# Designing a nanobody against an ester cyclase

The target was an ester cyclase from Halobacteria: MQASVVGTNVTEEREPMAATEETNKQLVRRSNDEIWGDGNLDIIEGYVADDYVEHNAASPQTIHGPEGYKENVQIVRSAFPDLEVTTEDVIAEDDKVVTRYTLRGTHEGELMGIEPTGKTIEVQGISIGRFEDETVVEGWSVIDMMSMMQQLGIVETPG

The starting nanobody, numbered sequentially along its chain, was: QVQLQESGGGLVQAGGSLRLSCAASGRTSDINTIGWFRQAPGKEREFVTAIFLSLGVTNYADSVKGRFTISRDNAKNTAYLQMNSLKPEDTAVYYCAGSNQFVIKSVEYVDYWGQGTQVTVSS

Predicted structure:
């Protein structure tokens, strides 16, 4: 067996981690642009792990797997057919990517019991994705839901 | 599945108050919103009020604004309806309603119903 220890250095092990972090950031940008922005659902099966779980601060239910991910995308895009996602910041460390983004759209379809209002929204969100082998395996998301409800005109003033 | 159990109904004189409770049990992770609908004899079931559990956002039918207050205790999976300044027109069976939707202003958005509790307001 070759056993040349002299030819090995520590920096080679760090290059795969840095390249992994950069690849994961590119995957998130692609997801924002192609899945959420363009509505390309075909790439979800290769991006989202079969055992994917997403935790959402606005809902006690978790999103599961590629089918749950697709359903969520479809709900949001049917409510806002002109949805645009702007990636504001993307930060990666180890297997996690943190993204700050802005959602814009016109409320032209039903959104979780809210009939179309015709109003536009501009709301910020932050998400964390955990990656394995170029697929997202776990996610955490928070969107400014109160601001969205206020912009849609459905939040009532406290009486 | 989810079970909703109402309590607190009864007979009260006009101008009086009642407090209804709705306790949710079972797969409560399926519920984002709890509220009340009511049905008077010979009328359709109508929206009264609802609360979006995670944010505490409320909405009320115009006929009850200022008199009714909905609240929740998420640790107990329970919503409360405080009914003040009651009128004979408030007489109805009050049904707790649960849904995975964010807003439930009509019956088609309701996923789970309680069995109802009678509220009778005498003149």
């Amino acid at each position: 067996m070759q056993a040349s220890v002299v030819g090995t250095n520590v920096t080679e092990e760090r290059e795969p981690m840095a390249a992994t972090e950069e690849t994961n950031k590119q995957l998130v940008r692609r997801s924002n642009d192609e899945i959420w922005g363009d509505g390309n659902l075909d790439i979800i099966e290769g991006y989202v792990a079969d055992d994917y779980v997403e935790h959402n601060a606005a809902s006690p239910q978790t999103i599961h797997g590629p089918e749950g991910y697709k359903e969520n995308v479809q709900i949001v895009r049917s409510a806002f057919p002109d949805l645009e996602v702007t990636t504001e910041d993307v930060i990666a460390e180890d297997d996690k990517v943190v993204t700050r983004y802005t959602l814009r759209g016109t409320h032209e379809g039903e959104l979780m019991g809210i009939e179309p209002t015709g109003k536009t929204i501009e709301v910020q969100g932050i998400s964390i994705g955990r990656f394995e082998d170029e697929t997202v395996v776990e996610g955490w998301s928070v969107i400014d839901m109160m601001s969205m409800m206020q912009q849609l005109g459905i939040v009532e003033t406290p009486g | 599945q989810v079970q909703l159990q109402e309590s607190g109904g009864g007979l009260v004189q006009a101008g009086g108050s009642l407090r209804l409770s709705c306790a949710a049990s079972g797969r409560t992770s399926d519920i984002n919103t709890i509220g009340w609908f009511r049905q008077a004899p010979g009328k359709e079931r109508e929206f009264v009020t609802a609360i979006f559990l995670s944010l505490g956002v409320t909405n009320y039918a115009d006929s009850v604004k200022g008199r009714f207050t909905i609240s929740r205790d998420n640790a107990k999976n329970t919503a409360y309806l405080q009914m003040n300044s009651l009128k004979p027109e408030d007489t109805a069976v009050y049904y707790c309603a649960g849904s995975n939707q964010f807003v439930i202003k009509s019956v088609e958005y309701v996923d789970y119903w309680g069995q109802g509790t009678q509220v009778t307001v005498s003149s």

All complexes described here were modeled, and the binding outcomes were predicted from them rather than measured.

1. The mutation of serine 106 to lysine, in the binder's CDR3, was classed as affinity-enhancing in the prediction. Serine had made no lasting contact, whereas lysine lay against target Glu115 and formed a salt bridge with it. Binder Tyr109 also settled against that glutamate. A long, positive side chain probably suited this acidic spot, and Lys106 was kept.

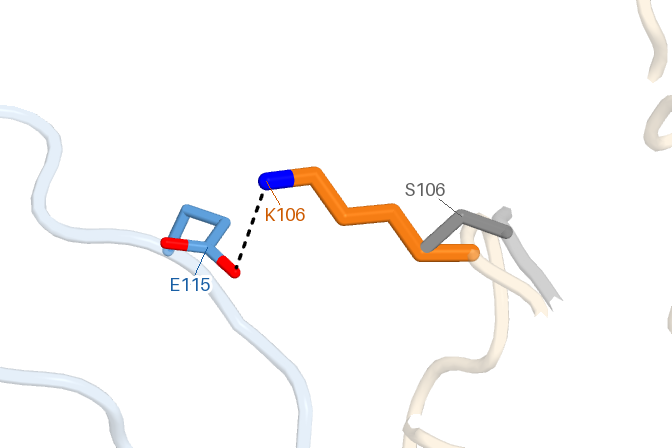
Serine 106 to lysine beside target Glu115, with the old side chain gray, the new one orange and the target residue blue. Each close-up shows one of several predicted models, with close polar atoms joined by dashes; only those that persist from model to model count as bonds in the text.

2. Following asparagine 32 to leucine in CDR1 and phenylalanine 102 to histidine in CDR3, predicted binding was greatly reduced. Asn32 had hydrogen-bonded to target Ser59, and Phe102 had rested on target Met112, Met145 and Met149. The variant could not be placed reliably and was dropped. Losing the hydrogen bond, putting a polar ring among methionines, or both could have been responsible.

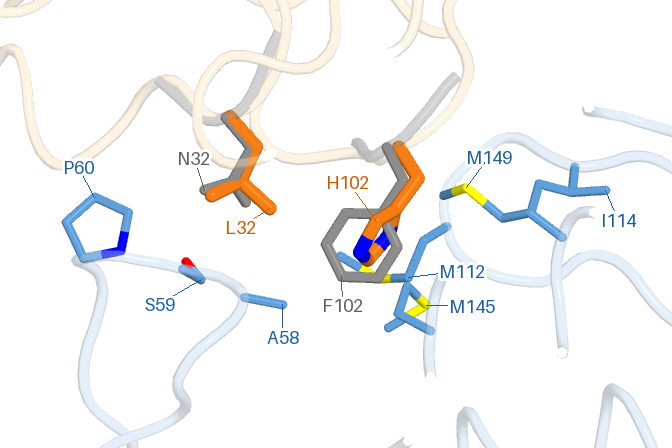
Asparagine 32 to leucine and phenylalanine 102 to histidine, overlaid on the earlier pose near target Ser59, Met112, Met145 and Met149.

3. As a variant of the best design so far, serine 29 to valine with phenylalanine 52 to histidine was predicted to bind far more weakly. Ser29 in CDR1 had only grazed target Pro60 and Gln61, while Phe52 in CDR2 had leaned on target Met149. That made the histidine the likelier culprit, but no convincing complex emerged to examine, and both mutations were discarded.

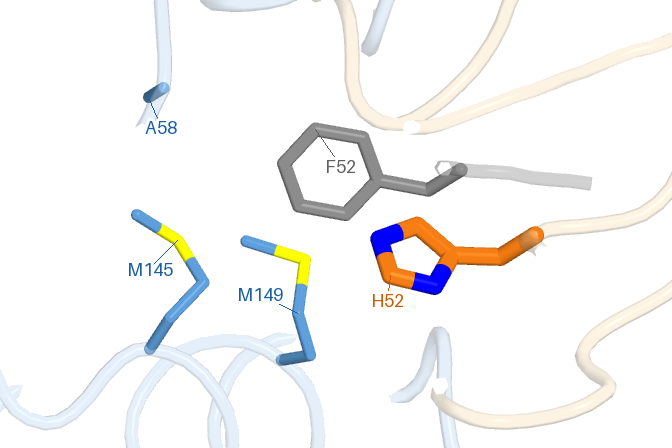
Phenylalanine 52 to histidine, with target Ala58, Met145 and Met149.

4. Put simply, glutamine 101 to methionine made the modeled binder stick more tightly. Both side chains lay against target Met112 and Gly113, but methionine gave up a hydrogen bond to the Gly113 backbone, and binder Tyr109 lost its packing against target Glu115. Presumably a nonpolar side chain suited this loop well enough to outweigh those losses. Met101 was carried forward.

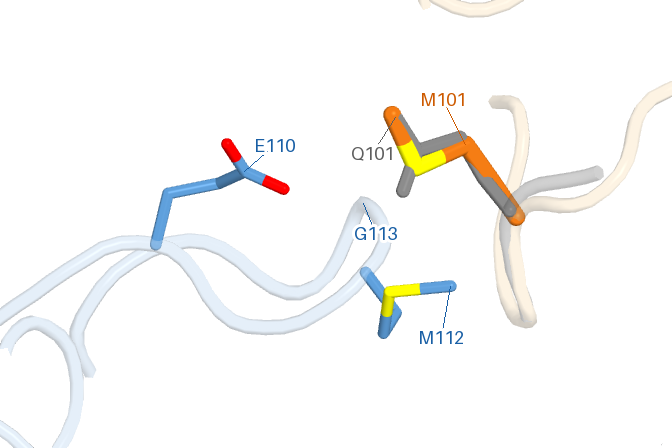
Glutamine 101 to methionine, with target Glu110, Met112 and Gly113.

5. Asparagine 59 to phenylalanine with phenylalanine 102 to tryptophan amounted to a predicted improvement. In CDR2, Phe59 packed against target Ile154, which asparagine had only brushed. Trp102 kept the backbone hydrogen bond to target Met112 and the methionine contacts, and its larger ring also reached target Leu111 and Met148. Binder Phe52 picked up target Met145 too. Both mutations extended the hydrophobic contact and both were kept, though their contributions could not be separated.

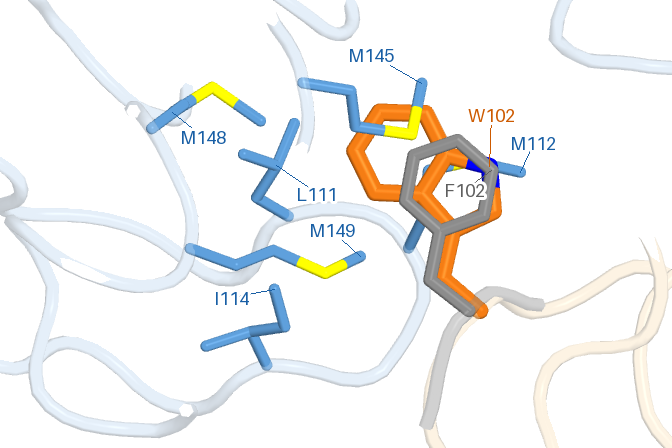
Phenylalanine 102 to tryptophan, with target Leu111, Met112, Met145, Met148 and Met149.

6. For predicted binding, tyrosine 109 to glutamine in CDR3 was essentially inconsequential. Tyrosine had covered target Glu110 and Gly113 and hydrogen-bonded to Glu115, while glutamine hardly reached Gly113. The contacts did not explain why this loss cost so little. Tyr109 stayed.

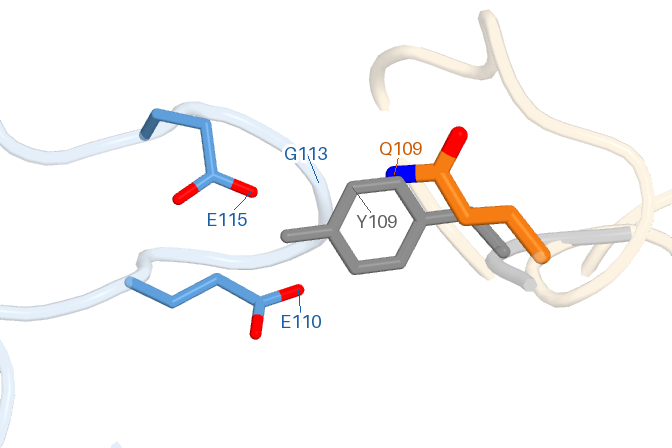
Tyrosine 109 to glutamine, with target Glu110, Gly113 and Glu115.

7. The tryptophan 102 to leucine mutant was classed by the prediction as affinity-reducing. Leucine preserved the backbone bond and the contacts with target Met112, Met145 and Met149, but fell short of Leu111 and Met148. Elsewhere, binder Lys106 gained packing against target Glu115, and binder Val57 lost target Val155. Size seemed to matter here as well as hydrophobicity, and Trp102 was retained.

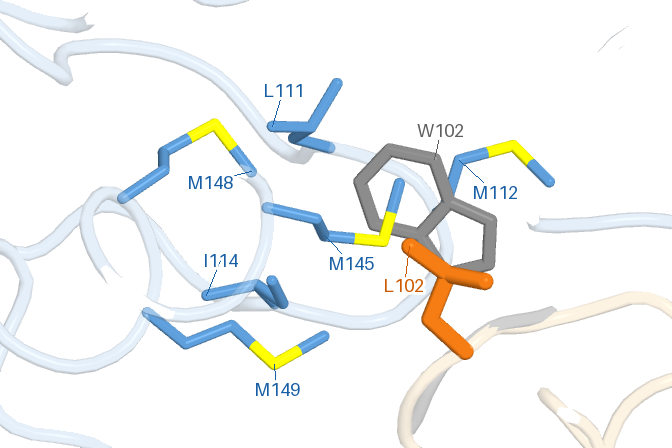
Tryptophan 102 to leucine, with target Leu111, Met112, Met145, Met148 and Met149.

8. Following valine 103 to asparagine and tyrosine 109 to asparagine, computed binding fell sharply. Asn103 kept valine's backbone hydrogen bond to target Met112 but lost its packing against target Ile114, which binder Trp102 now touched. Asn109 only skimmed target Glu110 and Gly113. Since Tyr109 had been replaceable in trial 6, the loss of valine was the more probable cause. Neither mutation was kept.

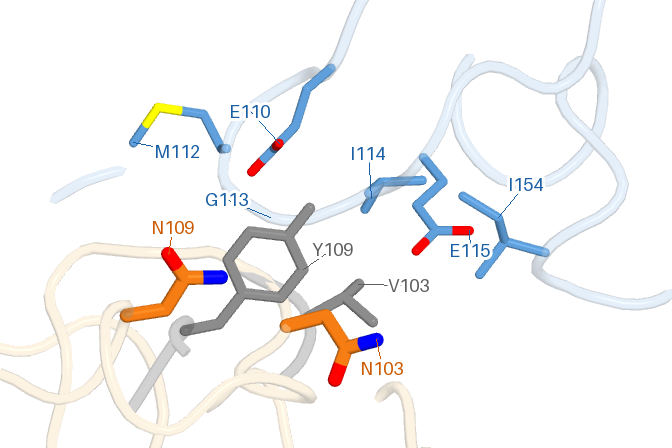
Valine 103 and tyrosine 109 each to asparagine, with target Glu110, Met112, Gly113, Ile114 and Glu115.

9. The variant with phenylalanine 52 to proline and tryptophan 102 to tyrosine was predicted to be a much weaker binder than the best design so far. The original rings had shared target Met145 and Met149, and without them no dependable pose was found. Proline may have distorted CDR2, and tyrosine offered a smaller ring with a polar hydroxyl. The pair was rejected.

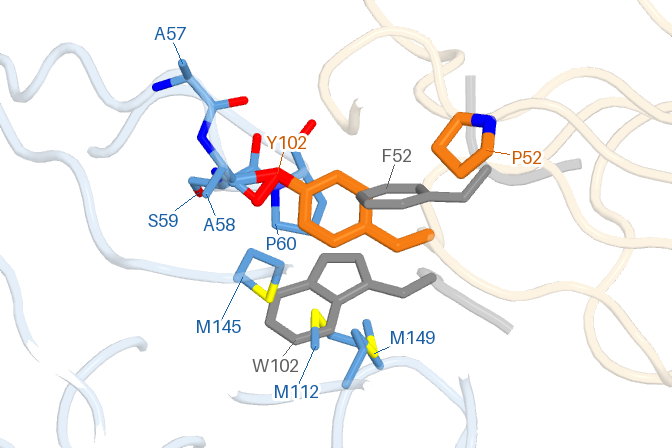
Phenylalanine 52 to proline and tryptophan 102 to tyrosine, with target Ala58, Met112, Met145 and Met149.

10. In plain terms, methionine 101 to tryptophan with tryptophan 102 to glutamate made the modeled binder hold on far less tightly. It also moved. Trp101 now lay against target Gln26, Arg29 and Arg30 and hydrogen-bonded to Glu34, while binder Glu102 made a backbone hydrogen bond to target Thr23 near the like-charged Glu22. A carboxylate was probably unwelcome among the methionines, though the bulk at 101 may have contributed. Both mutations were dropped.

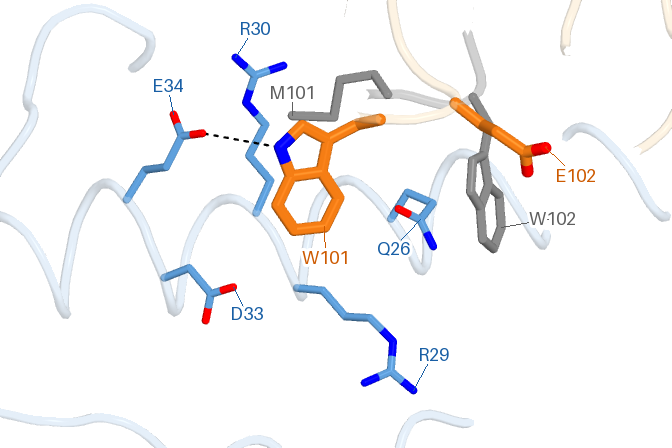
Methionine 101 to tryptophan and tryptophan 102 to glutamate, with the old binder overlaid on the new pose near target Gln26, Arg29, Arg30 and Glu34.

11. Methionine 101 to leucine came out as a neutral change in predicted affinity. Leucine rested on target Met112 and Gly113 as methionine had, suggesting that either medium-sized nonpolar side chain would serve. Met101 remained.

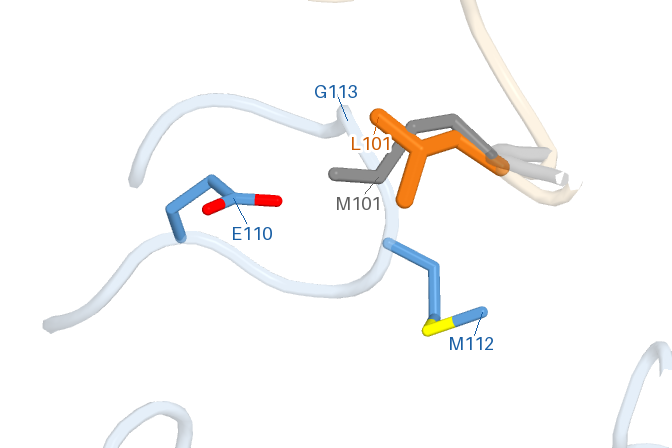
Methionine 101 to leucine, with target Glu110, Met112 and Gly113.

12. For computed binding, asparagine 100 to serine in CDR3 made little difference. Both residues made only glancing contact with target Gln61 and Met112, so there was presumably little to gain or lose. Asn100 was left in place.

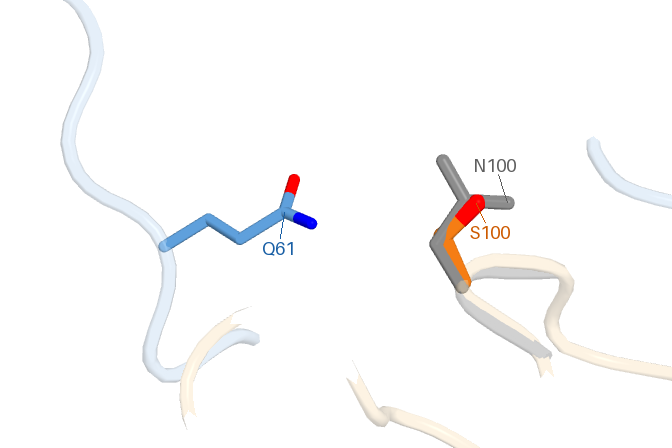
Asparagine 100 to serine, with target Gln61.

13. The phenylalanine 52 to tyrosine mutant was classed as affinity-neutral in the prediction. Tyrosine kept the ring against target Met145 and Met149 and added a hydrogen bond to the backbone of target Ala58. That bond may only have repaid the cost of stripping water from the hydroxyl. Phe52 stayed.

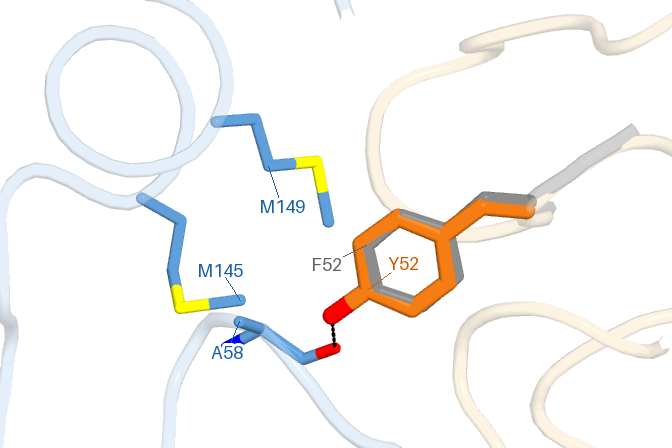
Phenylalanine 52 to tyrosine, with target Ala58, Met145 and Met149.

14. After leucine 55 to glycine in CDR2, predicted binding was severely reduced. Leucine had covered Met145 and Met146 on a target helix, and the variant had no trustworthy placement. Removing the side chain probably uncovered that hydrophobic surface and may also have loosened the binder's loop. Leu55 was retained.

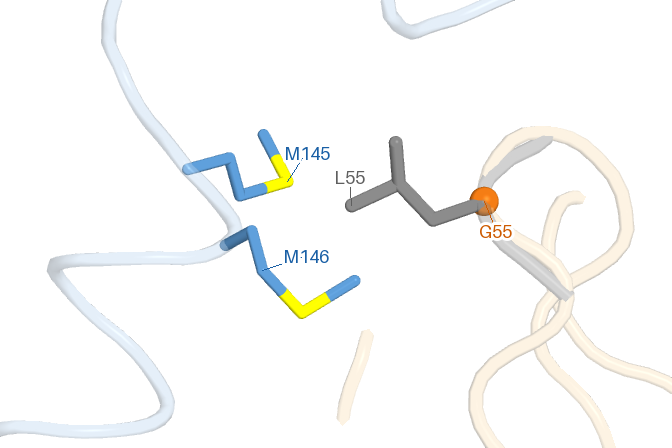
Leucine 55 to glycine, overlaid on the earlier pose beside target Met145 and Met146.

15. Set against the best design so far, valine 103 to lysine gave a far weaker predicted binder. Valine had sat against target Ile114, with its backbone bonded to target Met112, but the lysine variant could not be positioned with confidence. A long, charged side chain was probably a poor match for this nonpolar spot, and it was discarded.

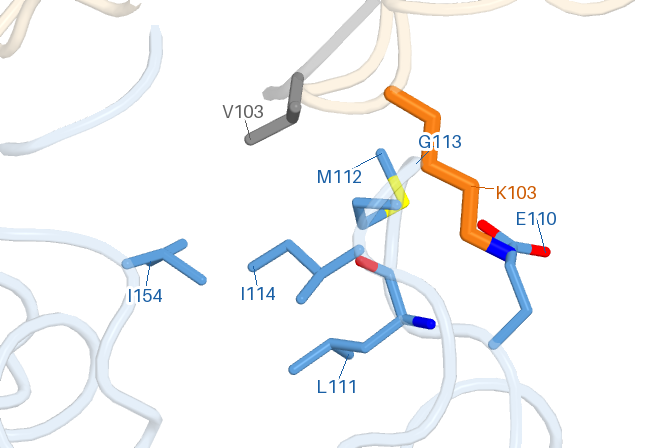
Valine 103 to lysine, overlaid on the earlier pose near target Met112, Ile114 and Ile154.

16. Simply stated, valine 103 to histidine was predicted to make the binder stick much less tightly. As with asparagine, the backbone bond to target Met112 survived while the packing against target Ile114 disappeared. This single mutation suggested that the bond alone was not enough without a compact hydrophobic side chain. Val103 remained.

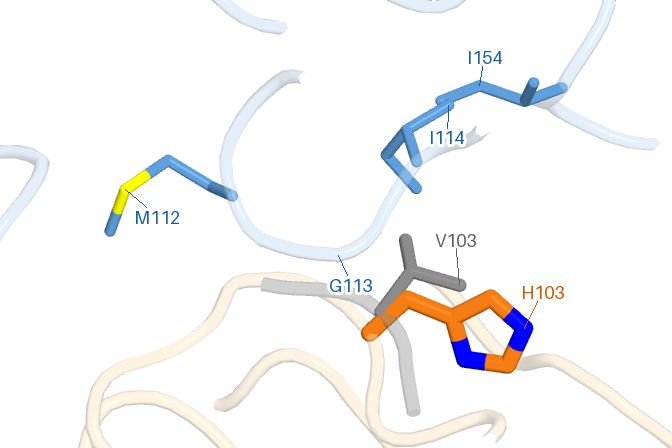
Valine 103 to histidine, with target Met112, Gly113, Ile114 and Ile154.

17. Taken together, serine 54 to asparagine and tyrosine 109 to glutamine were a neutral change in predicted binding. Ser54 in CDR2 had touched target Ala58 and hydrogen-bonded to its backbone, whereas asparagine merely brushed target Ala57 and Met145. Binder Gln109 again only grazed target Gly113. The contacts did not account for this tolerance, and neither mutation was adopted.

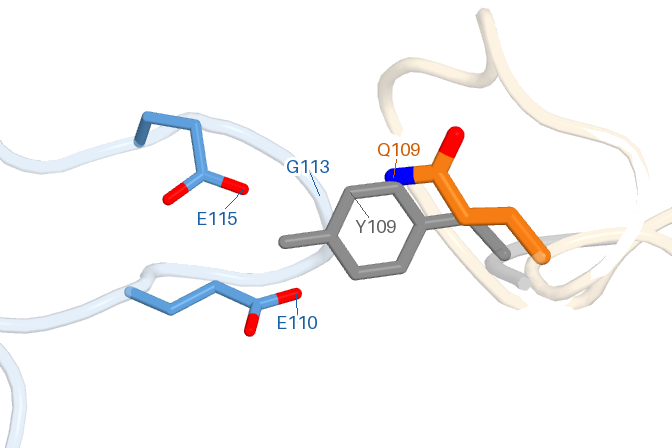
Tyrosine 109 to glutamine, with target Glu110, Gly113 and Glu115.

18. For expected binding, serine 29 to glycine was of little consequence. Both residues sat at the fringe of the interface, scarcely meeting target Pro60 and Gln61. Binder Val57 lost its contact with target Val155 at no evident cost. Ser29 stayed.

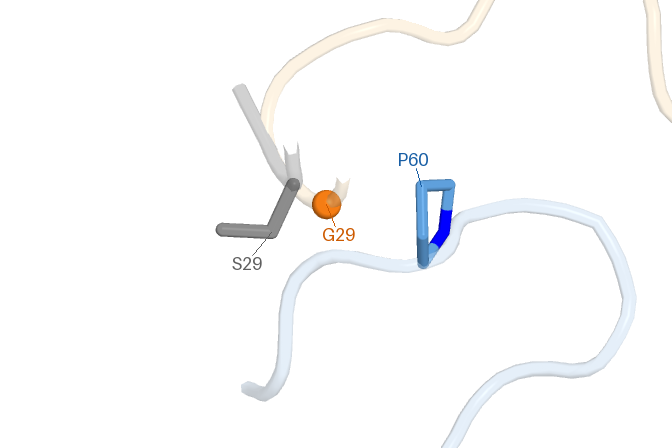
Serine 29 to glycine, with target Pro60.

The best design overall came from trial 5 and carried asparagine 59 to phenylalanine, glutamine 101 to methionine, phenylalanine 102 to tryptophan and serine 106 to lysine. It was predicted to bind far better than the starting nanobody, with a confidently modeled interface.

Its sequence was: QVQLQESGGGLVQAGGSLRLSCAASGRTSDINTIGWFRQAPGKEREFVTAIFLSLGVTFYADSVKGRFTISRDNAKNTAYLQMNSLKPEDTAVYYCAGSNMWVIKKVEYVDYWGQGTQVTVSS

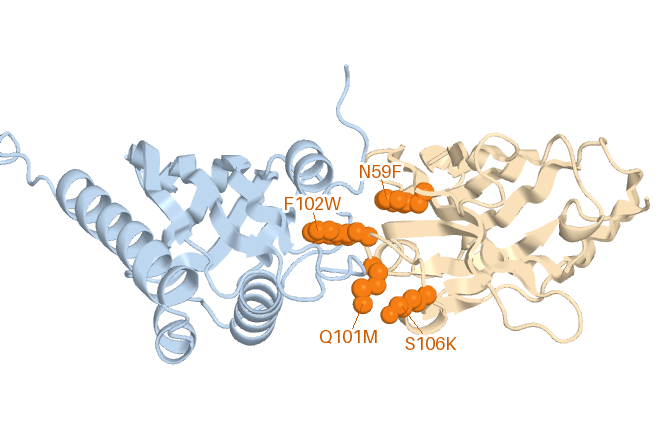
The final complex, with the target pale blue, the binder pale orange and the side chains that differ from the start as orange spheres.

The predictions favored a binder that laid hydrophobic side chains over the target's Leu111 to Ile114 loop and its helical Met145, Met146, Met148 and Met149. In CDR3, that meant methionine or leucine at 101, a large aromatic such as tryptophan at 102 and a compact valine at 103, with the backbones of the last two bonded to target Met112. Lysine at 106 added a charge complementary to target Glu115. In CDR2, the predictions favored leucine at 55 and accepted phenylalanine or tyrosine at 52. Phenylalanine at 59 may have helped, but was never tested alone.

Binder positions 29, 54, 100 and 109 each tolerated a substitution, even where hydrogen bonds were lost. The models argued against shrinking the side chains at 55 or 102 and against polar or charged residues at 103. Polar or charged residues at 102, and histidine or proline at 52, also looked best avoided, although that evidence came only from paired mutations.